Antibody Fv variants against a DUF2249 domain-containing protein

The target was a DUF2249 domain-containing protein from Pseudomonadota, possibly a single domain of it, with the sequence: MNDLLDLRALPAPEPMERVLDALDSLADGARLRVLLAREPHPLYGILARTGYRWRSEWQDDGCLVTIARNA

The binder was an antibody Fv, with heavy (HC) and light (LC) chains each numbered sequentially, and it started as: VH: QVQLVQSGAEVKKPGASVKVSCKASGYGSTTFMMNWMRQAPGQGLEWMGWIFSSNGMTTYADKFQGRVTFTLDTSISTAYMELSRLRSDDTAVYYCAREDFDMDAPDYQVIWGQGTLVTVSS VL: DVVMTQSPLSLPVTLGQPASISCRSSQSVQNDNGINFLHWYLQKPGQSPQLLIYEASNRLSGVPDRFSGSGSGTDFTLKISRVEAEDVGVYYCMQDFNRRPTFGQGTKLEIK

The predicted pose of the binder on its target:
């Protein structure tokens, strides 16, 4: 089970800062799973431009984003 | 809420350099991407590159390889774009555009500066 | 680089009539989640560009609902249901799917 980073209760700018910090330490081949209170459109632009791929999935209690480095 | 104010117009000779400043005022996220674009007279928009506030990482468009440098001075909330070895086809309005990454904002936010005309005449 | 092609390049429109602008990309700008990294900007005369539509179809807050975006993959459309005088300017599509954003050539909308 990959670790889940639950950020739904954090005020801006902490959710973005926590995601970026976790990505800096993400090992090749690992995945980061992040749970956010709303769909993080601002994050998608960063991910696409800095070499990550992701999948977003709405759940009853938030948006789950699973992130990995591009091959 | 964030406003970007750029430095004034410049007239340069070929071979010179120009440094355009872009100062942010008002509230904004500390996590942002500063883009630089330009627009030659009567032409469309051209992306030059970006600098990421979090770590200073830059990406430059290939066309500007070796001629452009982006910097941030966070102590005065100012971004800089320096373009060297100017030539006449560098005549354009240069824009900074800031993408704030604030997940509490109701919408995606992009703020543009007013533009800086750089004229390069031989 | 991804080439963005707009049509028409010049769009004279009678006030109150609809307008439609096409944007085609040389390769898909849609990711595995179905998100289209295609955005629409308006540059009014003498002004900086301003974002209207992000991710193909999401209207930015404060943008009138007469503006709508549609499309996916490589083919995108911006529609204005009833053109008003304040809509005059140059419309650009822009993709940022990869590290190298690119703009379309622009479509100049004028009132005839």

The site lay mainly on two helical stretches of the target. One held hydrophobic Met16 and Leu20 beside acidic Glu17, Asp21 and Asp24, and the other ran from His41 to Thr50 and included Tyr44, Ile46 and Arg49. Nearby loops and a strand bearing Trp54 and Ser56 completed the surface.

All structures and outcomes were computed, and none was checked by experiment. Each variant was made from, and compared with, the best design so far, called the template. The first template could not be placed reliably on the target.

1. Replacing LC asparagine 33 with tyrosine, in CDR-L1, gave a poorer predicted binder. A small amide became a bulky aromatic ring, but neither design had a dependable binding position, so contacts could not explain the loss.

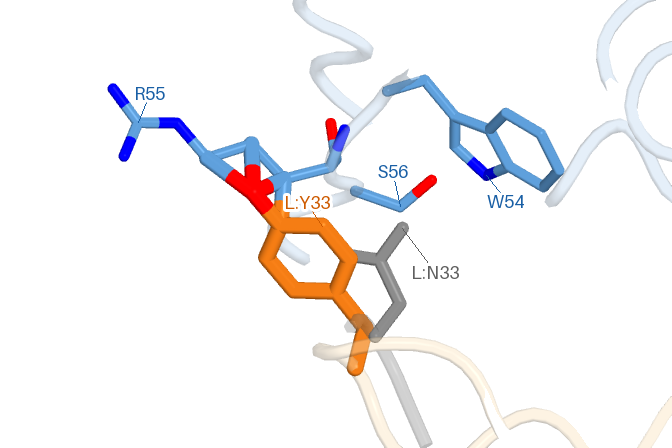
LC asparagine 33 (gray, old) to tyrosine (orange, new), with target Trp54, Arg55 and Ser56 (blue). Each close-up shows one of several predicted models, with close polar atoms joined by dashes; the text goes by what most predictions agree on, which may be fewer bonds.

2. LC asparagine 31 to tyrosine, in the same loop, left predicted binding about the same. The antibody's placement remained uncertain, and the template was retained.

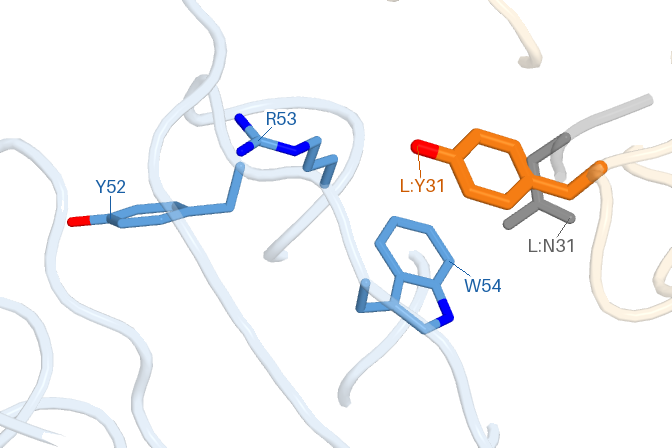
LC asparagine 31 to tyrosine, with target Tyr52, Arg53 and Trp54.

3. LC asparagine 31 to methionine was expected to make little difference. A flexible hydrophobic side chain settled the binding position no better than the ring had.

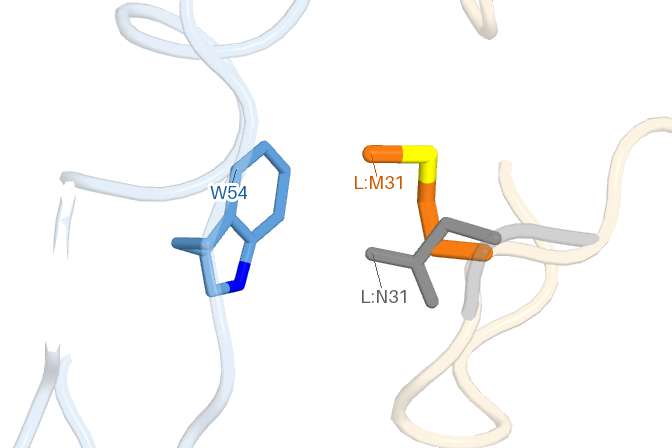
LC asparagine 31 to methionine, with target Trp54.

4. HC serine 54 to histidine, in CDR-H2, made a far better predicted binder, which became the template. The complex was now modelled with confidence, with the histidine lying against target Leu20 and Asp24 and hydrogen bonding to Asp24. Its ring probably suited this boundary between hydrophobic and acidic surface by offering both a flat face and a hydrogen bond donor.

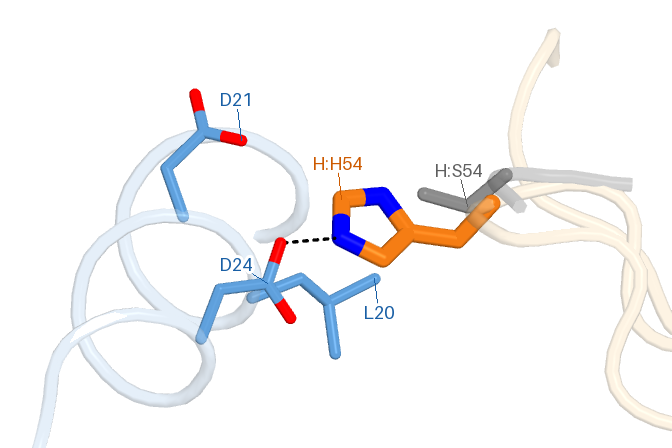
HC serine 54 to histidine, with target Leu20, Asp21 and Asp24.

5. LC asparagine 31 to serine was expected to help greatly and was carried forward. Asparagine had only grazed target Trp54, whereas serine rested against it. LC Asn33 traded a hydrogen bond to the backbone of target Trp54 for new ones to Trp54 and Ser56, and LC Ile35 reached target His41. The smaller residue may have let CDR-L1 sit closer, outweighing the loss of HC His54's packing against target Asp24 and HC Asp104's hydrogen bond to the target Ala12 backbone.

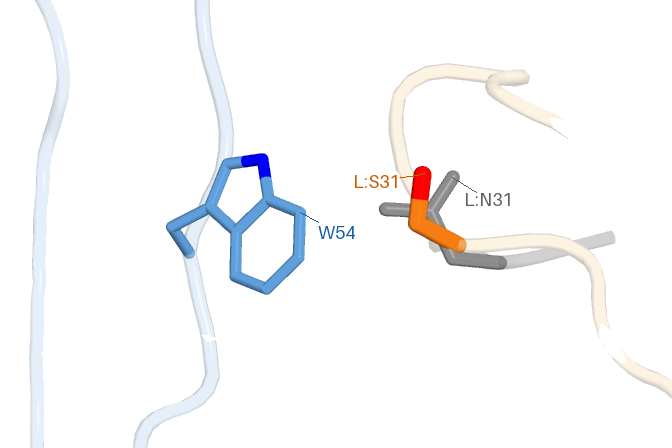
LC asparagine 31 to serine, with target Trp54.

6. With LC arginine 99 changed to lysine, in CDR-L3, predicted binding was essentially unchanged, and the template stayed. Both positive side chains merely skimmed target Ala48 to Thr50. LC Pro101 lost its contact with target Arg49 at no evident cost.

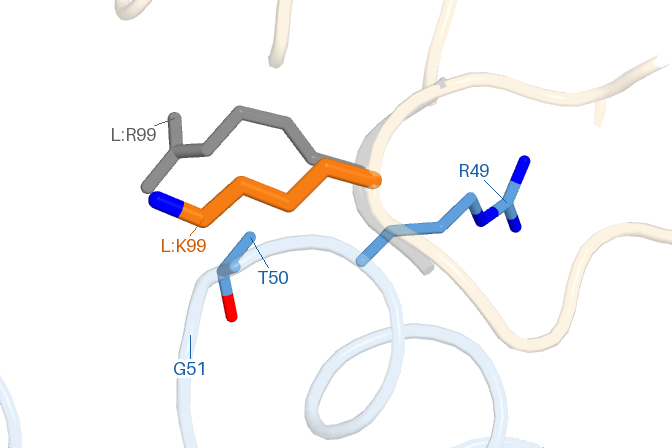
LC arginine 99 to lysine, with target Arg49, Thr50 and Gly51.

7. HC histidine 54 to lysine produced a far poorer predicted binder. Lysine still met target Leu20 and even formed salt bridges with Asp21 and Asp24, but LC Ile35 came away from target His41, and LC Pro101 from target Arg49. Accommodating the longer side chain may have shifted the antibody, a cost that charge pairing did not repay.

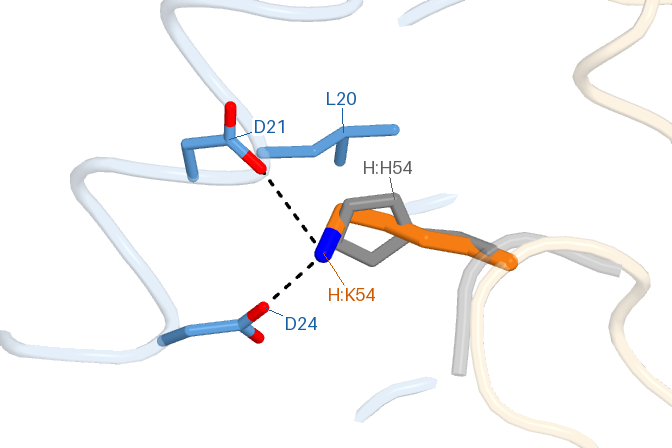
HC histidine 54 to lysine, with target Leu20, Asp21 and Asp24.

8. This variant combined HC threonine 31 to arginine (CDR-H1), LC asparagine 33 to serine and LC asparagine 98 to leucine (CDR-L3), and was expected to be a much weaker binder. Arginine exchanged threonine's contact with target Met16 for contacts with Glu17 and Leu20 and a salt bridge to Asp21. LC Ser33 lacked the hydrogen bonds to target Trp54 and Ser56, while LC position 98 stayed peripheral. The missing bonds were a plausible cause, though no replacement was tested alone.

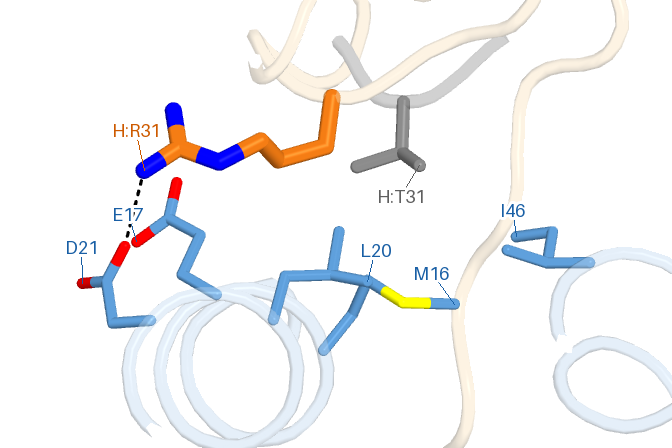
HC threonine 31 to arginine, with target Met16, Glu17, Leu20 and Asp21.

9. HC histidine 54 to arginine was expected to hurt badly. Like lysine, arginine paired with target Asp21 and Asp24. Although some contacts appeared elsewhere, HC Phe52, LC Ile35 and LC Phe37 lost their packing against target Leu20, His41 and Ala48, respectively. Again, a long positive side chain seemed to disturb the wider fit.

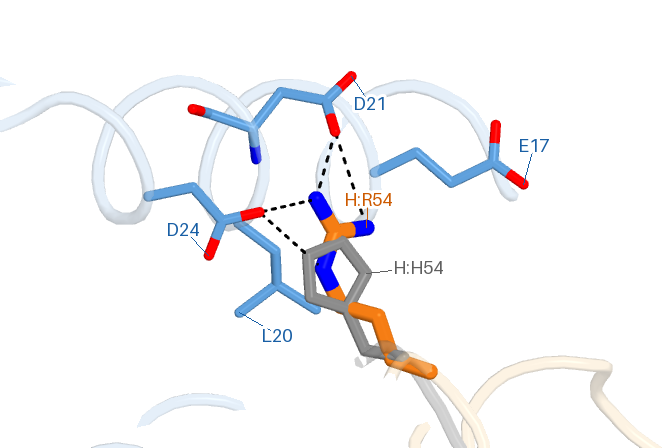
HC histidine 54 to arginine, with target Glu17, Leu20, Asp21 and Asp24.

10. Changing HC asparagine 55 to serine, in CDR-H2, yielded a poorer predicted binder. Asparagine had brushed target Asp24, and serine made no lasting contact. So faint an interaction hardly explained the result, and asparagine may instead have supported the loop carrying HC His54.

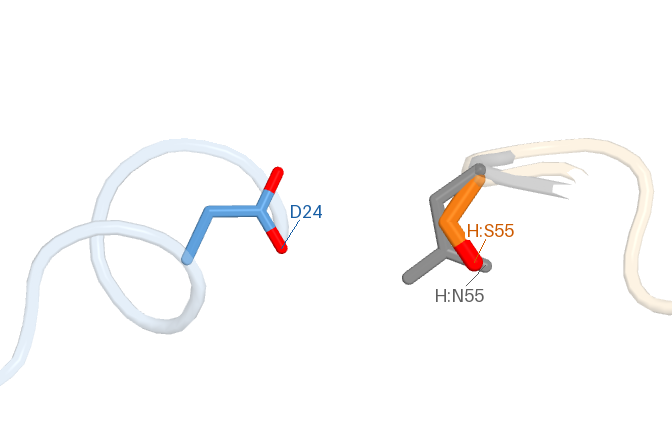
HC asparagine 55 to serine, with target Asp24.

11. HC threonine 31 to valine was expected neither to help nor to hurt, and was not adopted. Valine kept the contact with target Met16 and added Leu20. The two residues have similar shapes, which suggested that threonine's hydroxyl was dispensable.

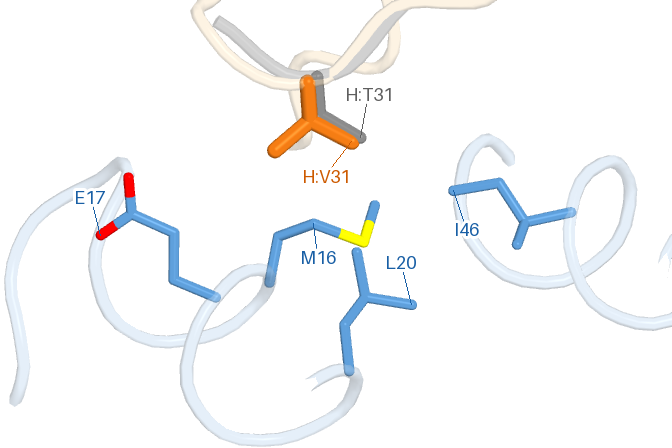
HC threonine 31 to valine, with target Met16, Glu17, Leu20 and Ile46.

12. The variant with HC histidine 54 changed to glutamine was expected to be a much weaker binder. Glutamine still touched target Leu20 but made no hydrogen bond to Asp24. Since it is neutral, added charge could not account for every loss at this position, and histidine's rigid shape and bonding geometry were the likelier advantage.

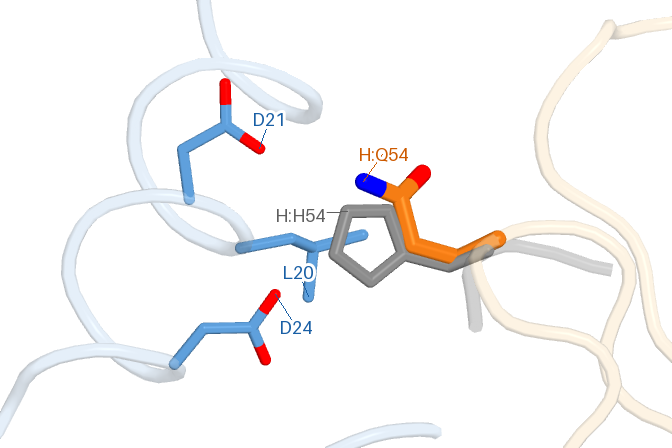
HC histidine 54 to glutamine, with target Leu20, Asp21 and Asp24.

13. Together, HC phenylalanine 52 to serine (CDR-H2), LC serine 31 to glycine and LC arginine 99 to leucine gave a far poorer predicted binder, with no reliable placement. The phenylalanine had bridged both target helices through Leu20, Ile46 and Thr50, LC Ser31 had met target Trp54, and LC Arg99 had been marginal. Losing the aromatic bridge may have mattered, but the effects could not be separated.

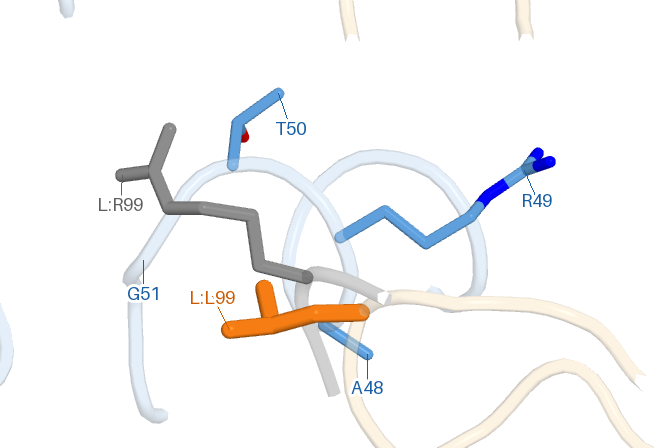
LC arginine 99 to leucine, with target Ala48, Arg49, Thr50 and Gly51.

14. HC threonine 31 to leucine, joined in CDR-H3 by HC aspartate 102 to isoleucine and HC methionine 103 to serine, was expected to hurt severely. Leucine lay against target Met16 and Leu20, and HC position 102 remained in slight contact with target Pro42. Methionine had fitted against target Met16 and Pro40, whereas serine only skirted that patch. Lost hydrophobic packing was a reasonable but unproven explanation.

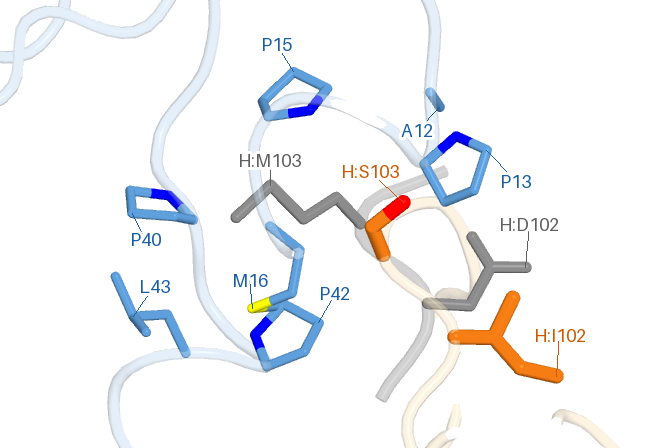
HC methionine 103 to serine and aspartate 102 to isoleucine, with target residues including Met16, Pro40 and Pro42.

15. HC methionine 57 to glutamate, in CDR-H2, resulted in a better predicted binder and a new template. Both residues scarcely reached target Thr50, so contacts did not explain the gain. A charged side chain may simply have suited an exposed position.

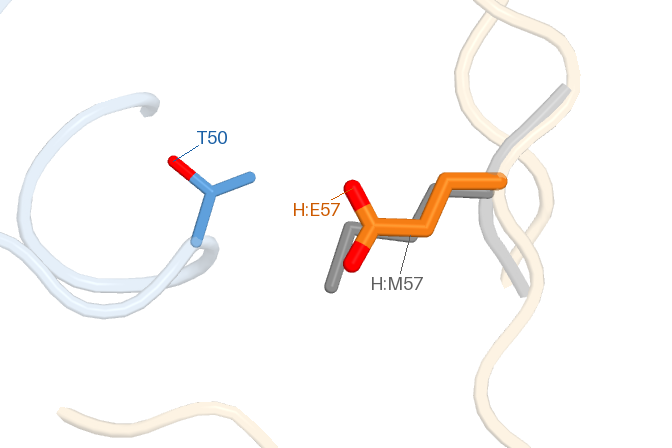
HC methionine 57 to glutamate, with target Thr50.

16. A variant carrying HC threonine 30 to proline (CDR-H1), HC tyrosine 108 to lysine and HC glutamine 109 to lysine (both CDR-H3) was expected to be a stronger binder, and all three were kept. Threonine had lightly touched target Glu17, while proline settled against target Pro13. HC Lys108 brought a positive charge near target Arg49, normally unfavorable, and HC position 109 had no persistent contact before or after. LC Glu55 gained packing against target His41 as LC Phe97 left target Ala48. Proline may have stiffened its loop, but the credit belonged to the set.

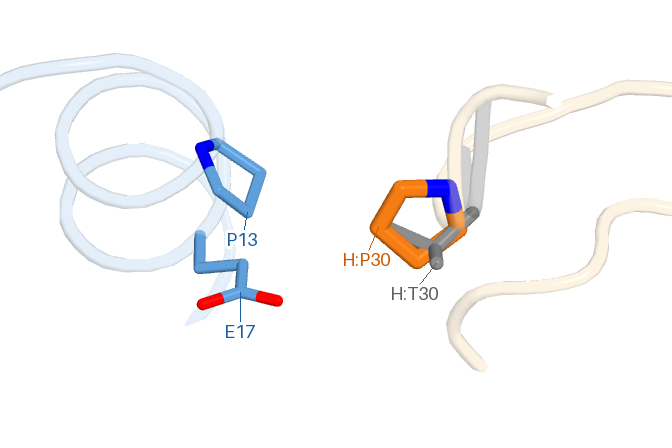
HC threonine 30 to proline, with target Pro13 and Glu17.

Variant 16 was the best design and a far better predicted binder than the start. It carried HC Pro30, His54, Glu57, Lys108 and Lys109 with LC Ser31, in the sequence: VH: QVQLVQSGAEVKKPGASVKVSCKASGYGSPTFMMNWMRQAPGQGLEWMGWIFSHNGETTYADKFQGRVTFTLDTSISTAYMELSRLRSDDTAVYYCAREDFDMDAPDKKVIWGQGTLVTVSS VL: DVVMTQSPLSLPVTLGQPASISCRSSQSVQSDNGINFLHWYLQKPGQSPQLLIYEASNRLSGVPDRFSGSGSGTDFTLKISRVEAEDVGVYYCMQDFNRRPTFGQGTKLEIK

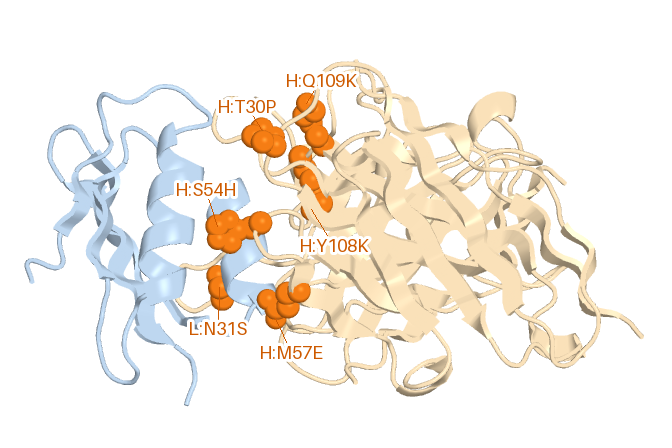
The final complex, with the target pale blue, the binder pale orange and side chains that differ from the start as orange spheres.

The predictions most clearly favored histidine at HC 54, against target Leu20 and Asp24, and a small serine at LC 31, against target Trp54. Asparagine appeared to suit LC 33, where it finally hydrogen bonded to target Tyr44, Trp54 and Ser56. Hydrophobic HC Phe52, Phe101 and Met103 and LC Ile35 and Phe37 covered the helices, while HC Trp50 lay against target Arg49 and HC Glu99 formed a salt bridge with it, although none of these was varied alone. Glutamate at HC 57 and the last three replacements as a group were also favored, and HC 31 and LC 99 tolerated conservative changes.

The predictions disfavored long, flexible side chains at HC 54 even when they formed salt bridges, as well as serine at HC 55, tyrosine at LC 33 and combinations that removed large hydrophobic residues. On this target, close fit and well-placed hydrogen bonds appeared to count for more than extra charge pairs.